Editing a nanobody against a Streptomyces tetratricopeptide repeat protein

Target, a tetratricopeptide repeat protein from Streptomyces: MIAQLQGDYQQAEDRYRASLTILVELGDRAGIARSYGQLGVLHTQQQGPADGVPYTLQALALELEVGRPPATSLFWLSRQRALLGDDAFRSLLDEQLPGQVVASIMEVTQPQDEPPPDDQSAAP

Starting nanobody, numbered sequentially along the chain: DVQLVESGGGLVQAGGSLRLSCAASGFTFSTSNMYWGRQAPGKGREWVSGIDATIGRTAYASSVKGRFTISRDNAKNTLYLQMNNLKPEDTALYYCVKGYLKLLVENPSESDFGYWGQGTQVTVSS

Computed backbone of the complex, before any changes:
């Protein structure tokens, strides 16, 4: 059971990486964004949020470039931030991105673990 | 913090070969784009080669393409540069460079570089 689940994760990662090689050669930026997003989820679940962040960041960058809605990537970044804490999350961003870009991402990724009471009381 | 320690430089005759290594620590090597840069005497730093983190795509400056090969070993957190058919103009201090996130490692700009190592000297005699 556990060994089969670990084999399934490794096989999924291998498939996403093989797909990325082809999609990059084809220039299919939407497909590349999807594959990076899937790798972000996989690594977050298998190894932890710190390992997922770089992949989710790449998905976000591509979604913005091609004009796709970034909602899923922003959700996963916000969840990764909540699991890591602000300082650890910012440190990972600083290693992957220039400071101005880090500041922008920090502004748009609010922790999701403590939703404001307004979300629970909002009825429109 | 980020540590990048280059080794493998030395004195070599023109036409010879060297293999540079870079031991990396203090960050997640397997998800970081990596580069080699160099600085020849009296000149500014220039990009030599890059390798992306996810699928291992490589790119080279035109002056070294066909002669140099970049590679990485994520299990050992190590970056390599195999340099063949060395020329006197390849004489430089060679740096391991941890890059920022970028889809393609071709033709990087200065803003794509994050951290530079101490460098290893390569001297090619005629």
């Amino acid at each position: 059971m556990i060994a089969q689940l670990q084999g399934d994760y490794q096989q999924a990662e291998d498939r996403y990486r093989a797909s990325l090689t082809i999609l990059v050669e084809l220039g299919d930026r939407a497909g590349i964004a999807r594959s990076y997003g899937q790798l972000g989820v996989l690594h977050t679940q298998q190894q932890g949020p710190a390992d997922g962040v770089p992949y989710t960041l790449q998905a976000l960058a591509l979604e913005l470039e091609v004009g796709r809605p970034p909602a899923t990537s922003l959700f996963w970044l916000s969840r990764q931030r909540a699991l890591l804490g602000d300082d650890a999350f910012r440190s990972l961003l600083d290693e992957q991105l220039p400071g101005q870009v880090v500041a922008s991402i920090m502004e748009v990724t609010q922790p999701q673990d403590e939703p404001p009471p307004d979300d629970q009381s909002a009825a429109p | 913090d980020v540590q990048l320690v280059e080794s493998g430089g030395g004195l070599v005759q023109a036409g010879g070969s060297l293999r540079l290594s870079c031991a990396a620590s203090g960050f997640t090597f397997s998800t970081s784009n990596m580069y080699w840069g160099r600085q020849a005497p009296g000149k500014g730093r220039e990009w030599v080669s890059g390798i992306d983190a996810t699928i291992g795509r490589t790119a080279y400056a035109s002056s070294v393409k066909g002669r140099f090969t970049i590679s990485r070993d994520n299990a050992k957190n190590t970056l390599y540069l195999q340099m063949n058919n060395l020329k006197p103009e390849d004489t430089a201090l060679y740096y391991c460079v941890k890059g920022y996130l970028k889809l393609l490692v071709e033709n990087p700009s200065e803003s794509d570089f994050g951290y530079w190592g101490q460098g290893t000297q390569v001297t090619v005699s005629s």

Nothing here was measured; all structures and binding effects are computational predictions.

The first design put aspartate in place of Thr54, serine in place of Arg57 and aspartate in place of Gly99 in the binder: a far poorer predicted binder than the start. No reliable pose emerged. In CDR2, Thr54 had hydrogen-bonded to target Tyr36 and Arg57 had rested on target Val24. Gly99 in CDR3 had grazed target Glu95, which may have repelled a new carboxylate.

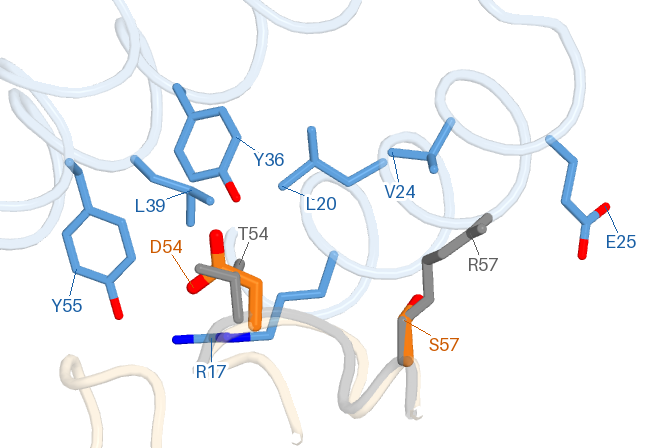
Aspartate in place of Thr54 and serine in place of Arg57, overlaid on the earlier pose, with old side chains gray, new ones orange and target residues, including Val24 and Tyr36, blue. The close-ups each come from a single predicted structure, whose polar contacts are dashed; a bond that most other predictions lack is treated as absent in the text.

Carrying valine in place of Thr54, lysine in place of Arg57 and arginine in place of Tyr100, the binder formed a far weaker predicted interaction than the start. Its placement was uncertain. Valine lacks a hydroxyl to offer target Tyr36, and arginine may have poorly replaced the CDR3 ring lying along target Gln96, Leu97 and Pro98.

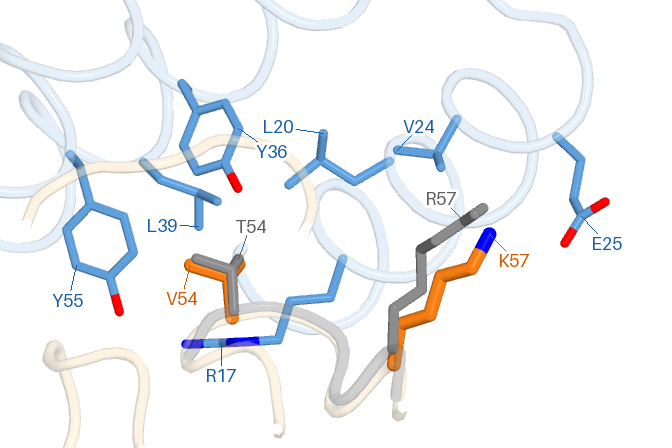
Valine in place of Thr54 and lysine in place of Arg57, near target Val24 and Tyr36.

I'd call glutamate in place of Phe27, leucine in place of Tyr100 and asparagine in place of Leu101 a heavy loser for predicted binding. The complex was poorly defined. Leu101 had packed against target Leu57, Gln58 and Gln96, a spot probably ill suited to a small amide, and the CDR1 glutamate risked repulsion from target Glu95.

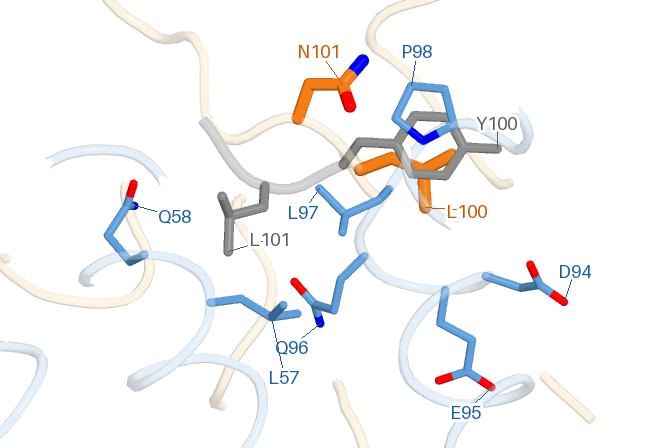
Asparagine in place of Leu101 and leucine in place of Tyr100, overlaid on the earlier pose by target Leu57 and Gln96.

Glutamate in place of Phe27, valine in place of Arg57 and leucine in place of Tyr100 made a far poorer predicted binder than the start. Keeping Leu101 was not enough to preserve a dependable pose. The acid near target Glu95 and the missing ring beside target Pro98 were again suspects, though neither was tested alone.

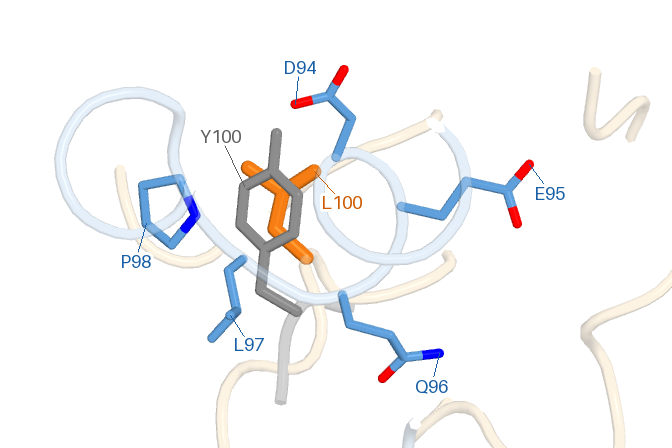
Leucine in place of Tyr100, overlaid on the earlier pose along target Gln96, Leu97 and Pro98.

With glutamine in place of Gly99 and tyrosine in place of Leu101, the modelled interaction was far weaker than that of the start. The binder found no clear seat. The backbone of Leu101 had hydrogen-bonded to that of target Gln96, and I suspect the added bulk kept the two chains from meeting.

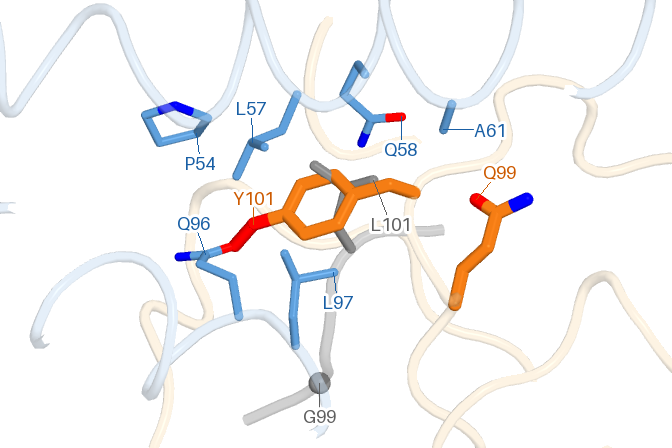
Tyrosine in place of Leu101 and glutamine in place of Gly99, near target Leu57, Gln58 and Gln96.

I'd call isoleucine in place of Lys98 with leucine in place of Ser111 a big loser for computed binding. These CDR3 edits left no trustworthy pose. Ser111 had only brushed target Pro98, whereas Lys98 had hydrogen-bonded to the backbone of target Glu95, so losing the amine seemed the likelier cause.

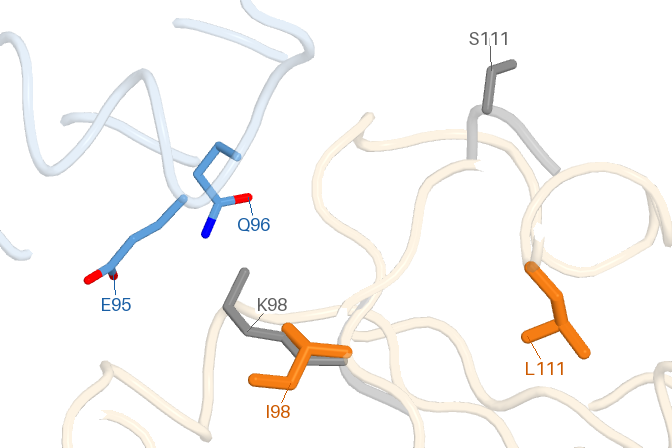
Isoleucine in place of Lys98 and leucine in place of Ser111, overlaid on the earlier pose with target Glu95 and Gln96.

Asparagine in place of Arg57, leucine in place of Lys98 and threonine in place of Tyr100 in the binder: predicted to bind far more poorly than the start. Its position was unresolved, plausibly because CDR3 had lost both its positive charge beside target Glu95 and its broad cover over the adjoining loop.

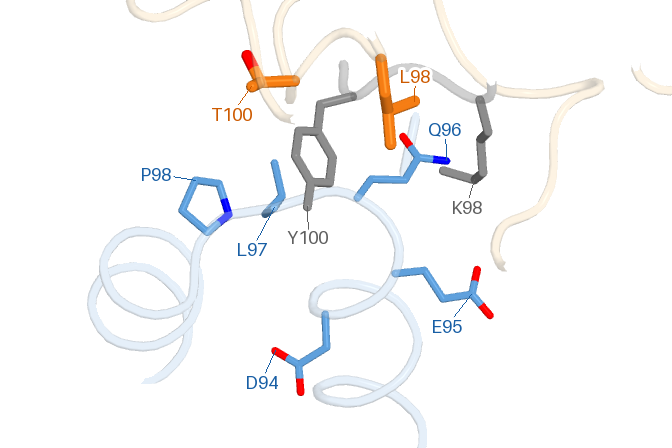
Threonine in place of Tyr100 and leucine in place of Lys98, beside target Asp94 through Pro98.

Carrying histidine in place of Leu101 and serine in place of Leu103, the binder formed a much weaker computed interaction than the start. No convincing pose remained. The two leucines had covered target Leu57, Gln58 and Leu62, a largely greasy helical patch that polar replacements would probably bury less well.

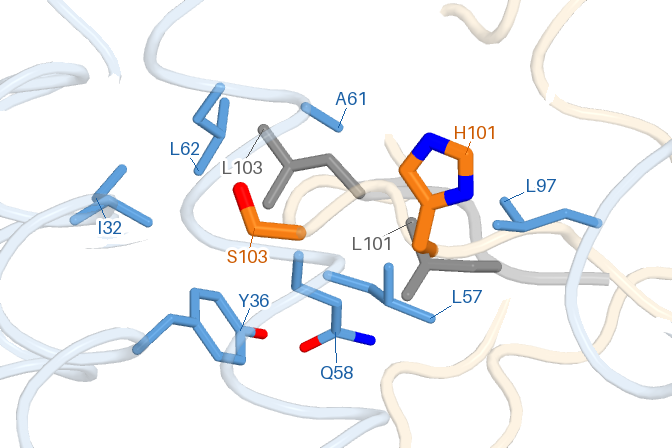
Histidine in place of Leu101 and serine in place of Leu103, near target Leu57, Gln58 and Leu62.

I'd call aspartate in place of Ile55 with tyrosine in place of Lys98 a severe loser for predicted binding. The new contacts could not be read reliably. Ile55 in CDR2 had sat on target Leu20, Thr21 and Val24, where burying a charge should be costly, and the Lys98 amine was gone too.

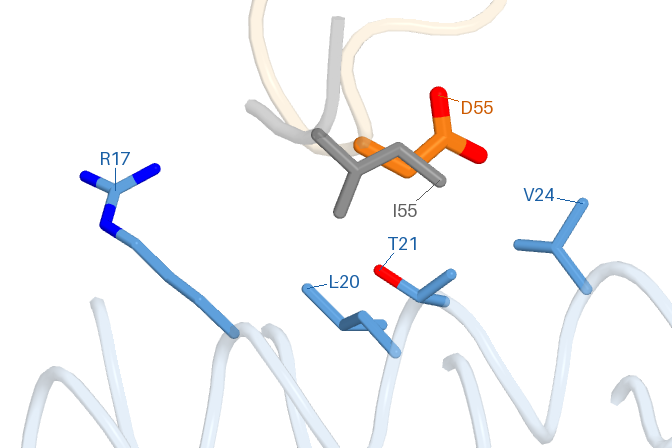
Aspartate in place of Ile55, overlaid on the earlier pose against target Leu20, Thr21 and Val24.

Valine in place of Ile55, asparagine in place of Lys98 and asparagine in place of Leu103 gave a far poorer expected binder than the start. The pose was indeterminate. Valine kept the hydrophobic character, so I suspect the asparagines, one short and uncharged beside target Glu95, the other polar beside target Leu62.

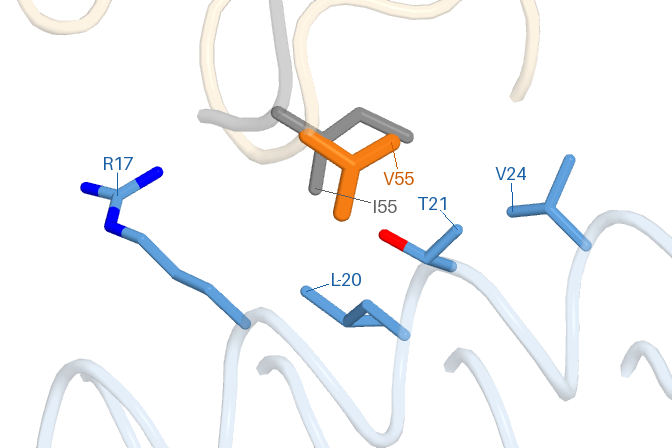
Valine in place of Ile55, near target Leu20, Thr21 and Val24.

With phenylalanine in place of Arg57 and arginine in place of Lys98, the predicted interaction was weaker than that of the start. Phe57 packed against target Thr21 and Val24, and binder Leu104 reached Val24 while Ile55 lost it. Arg98 merely skimmed target Asp94 and Glu95, without lysine's hydrogen bond, suggesting that positive charge alone was insufficient there.

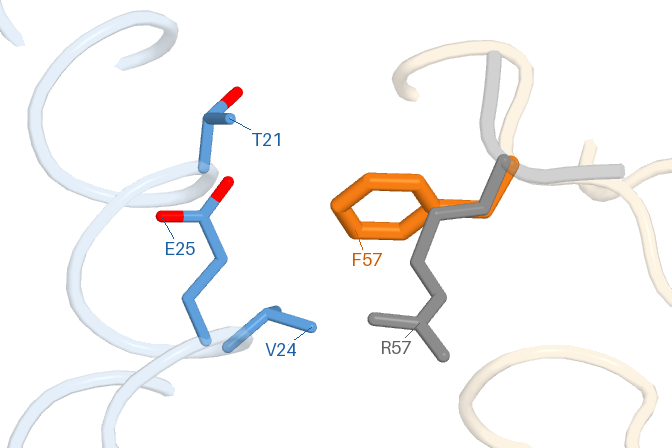
Phenylalanine in place of Arg57, beside target Thr21, Val24 and Glu25.

I'd call tyrosine in place of Phe27, glutamine in place of Arg57 and phenylalanine in place of Tyr100 neutral for predicted binding. Tyr27 leaned more fully on target Glu95, while Gln57 nearly let go of Val24. Phe100 kept target Gln96, Leu97 and Pro98 and added Glu95, so the ring apparently mattered more than its hydroxyl. These edits were not kept.

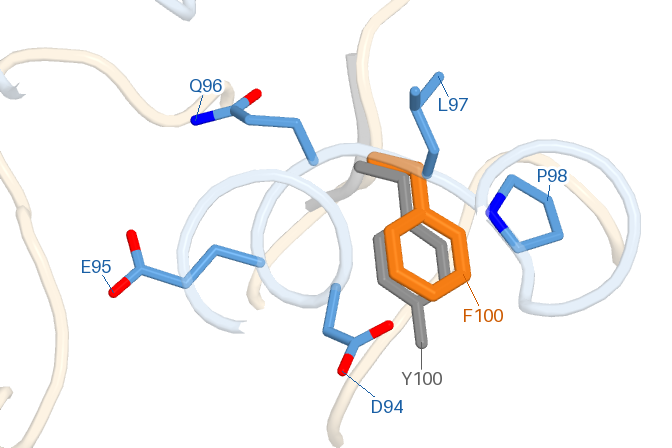
Phenylalanine in place of Tyr100, along target Glu95 through Pro98.

Aspartate in place of Thr28, leucine in place of Ile55 and isoleucine in place of Leu103 in the binder: computed to bind far more poorly than the start. There was no firm pose to explain why. Asp28 brought another CDR1 acid near target Glu95, although altered branching at the two hydrophobic contacts could also have hurt.

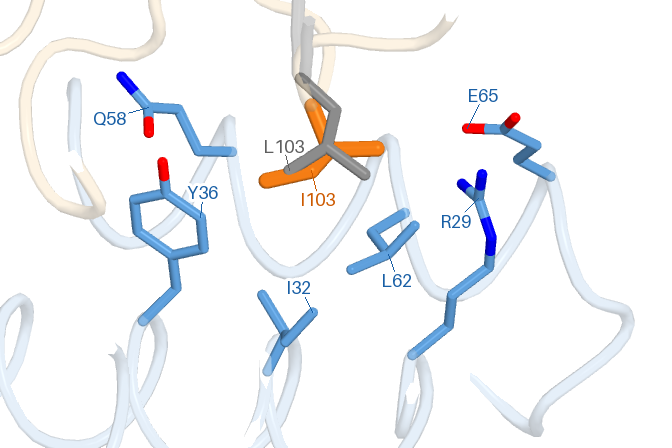
Isoleucine in place of Leu103, near target Ile32, Gln58 and Leu62.

Carrying tyrosine in place of Phe27 and threonine in place of Leu103, the binder formed a predicted interaction about matching that of the start, which remained the best design so far. Tyr27 again settled on target Glu95, and Thr103 held target Leu62 but lost Gln58. Threonine's methyl group may have preserved enough packing, or the tyrosine may have offset a loss.

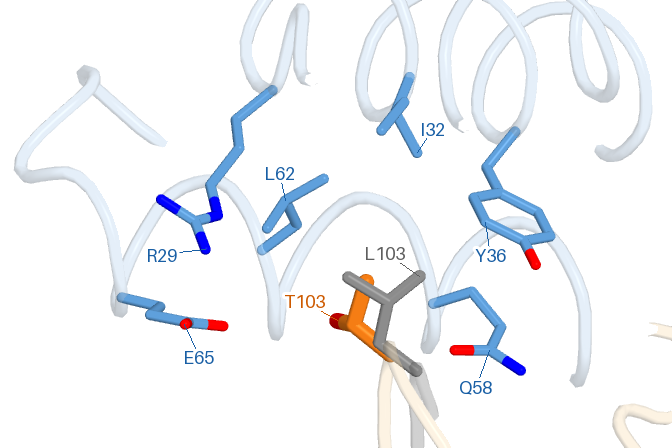
Threonine in place of Leu103, near target Gln58 and Leu62.

I'd call asparagine in place of Phe27, valine in place of Ile55 and serine in place of Arg57 a winner for predicted binding. Asn27 made a backbone hydrogen bond with target Glu95, binder Val2 and Thr28 closed onto that glutamate, and Thr28 also met target Gln96. CDR2 gave up some contact: Val55 kept target Thr21 and Val24 but not Leu20, Ser57 had no lasting partner, and Thr54 lost its backbone hydrogen bond with target Arg17. That pointed to CDR1 as the source of the gain, without isolating it. All three edits were carried forward in the best design so far.

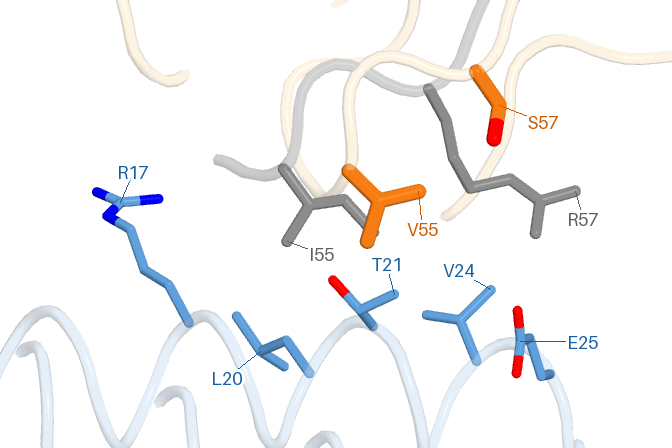
Valine in place of Ile55 and serine in place of Arg57, near target Leu20, Thr21 and Val24.

Lysine in place of Leu101 and glutamate in place of Leu103 made a far poorer predicted binder than the best design so far. In that parent, Leu101 lay against target Leu57, Gln96 and Leu97, and Leu103 against target Arg29, Ile32 and Leu62. The charged pair yielded no credible pose, presumably because burying it cost more than any pairing with Arg29 could repay.

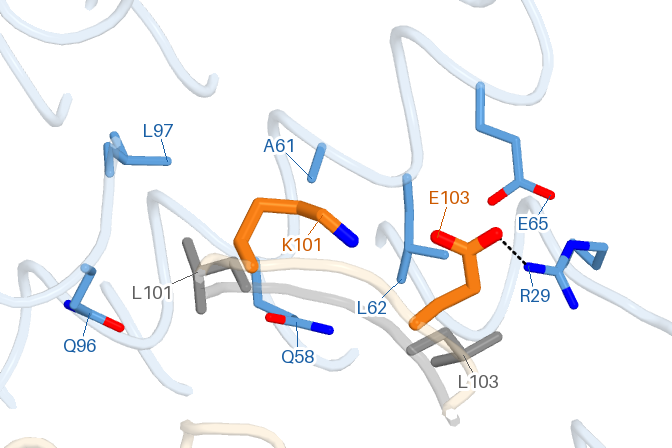
Lysine in place of Leu101 and glutamate in place of Leu103, near target Arg29, Leu62 and Leu97.

With tryptophan in place of Tyr100 and isoleucine in place of Leu101, the modelled interaction was stronger than that of the best design so far. Trp100 laid a larger ring over the same target Gln96, Leu97 and Pro98. Ile101 kept leucine's contacts, including the backbone pairing with Gln96, and added target Gln58. Elsewhere, binder Thr31 gained a backbone hydrogen bond with Gln96, and Val55 reached target Leu20. The pair probably improved the fit while conserving the chemistry, and both edits were kept.

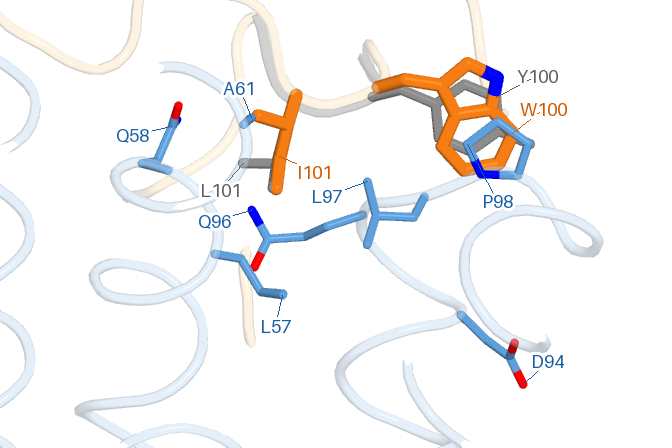
Isoleucine in place of Leu101 and tryptophan in place of Tyr100, with target Leu57, Gln58, Gln96 and Pro98.

I'd call leucine in place of Gly26, threonine in place of Ile101 and asparagine in place of Leu103 a heavy loser for predicted binding against the best design so far. Leu26, like glycine, hardly met target Glu95. Thr101 added hydrogen bonds to target Gln96 but lost Leu57 and Leu97, while Asn103 only grazed target Arg29, Gln58 and Leu62. The binder also lost the Thr31 bond to Gln96 and a salt bridge from Lys98 to Glu95. Extra hydrogen bonds apparently could not make up for these losses.

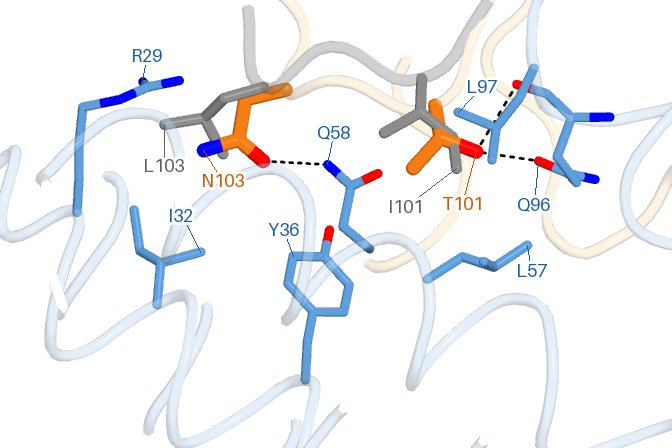
Threonine in place of Ile101 and asparagine in place of Leu103, near target Arg29, Leu57, Gln58 and Gln96.

The best design overall carried Asn27, Val55, Ser57, Trp100 and Ile101. It was predicted to bind far better than the start, with moderate confidence in the modelled interface.

Its sequence: DVQLVESGGGLVQAGGSLRLSCAASGNTFSTSNMYWGRQAPGKGREWVSGIDATVGSTAYASSVKGRFTISRDNAKNTLYLQMNNLKPEDTALYYCVKGWIKLLVENPSESDFGYWGQGTQVTVSS

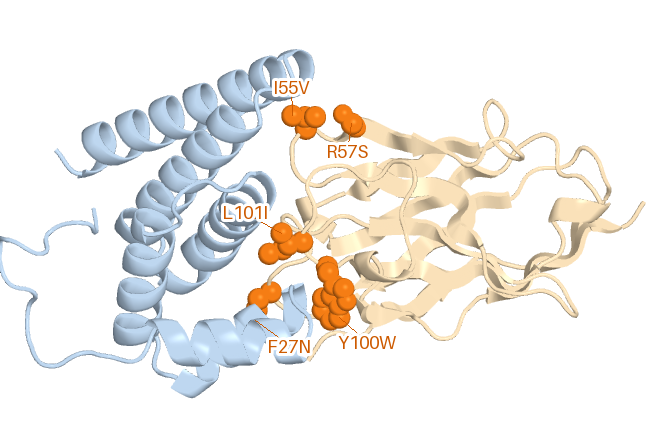
The whole final complex, with the target pale blue, the binder pale orange and side chains that differ from the start as orange spheres.

The predictions favored a binder that gripped target Glu95 through Pro98 with CDR3. That meant lysine at 98 to bond with Glu95, an aromatic ring at 100 over Gln96, Leu97 and Pro98, and isoleucine or leucine at 101, packed on target Leu57 with its backbone paired to Gln96. Leucine at 103 covered target Arg29, Ile32 and Leu62, though threonine was tolerated in one combination. In CDR1, Asn27 and Thr28 offered uncharged hydrogen-bonding partners to Glu95, while Thr31 rested on target Pro54 and Tyr55. In CDR2, the favored residues were threonine at 54 for target Tyr36 and valine or isoleucine at 55 for target Leu20, Thr21 and Val24; position 57 needed no contact.

The predictions disfavored designs with acids near target Glu95, a replacement for Lys98, a nonaromatic residue at 100, or charged or strongly polar side chains at 55, 101 and 103. Since every design combined edits, each of these preferences remains an inference.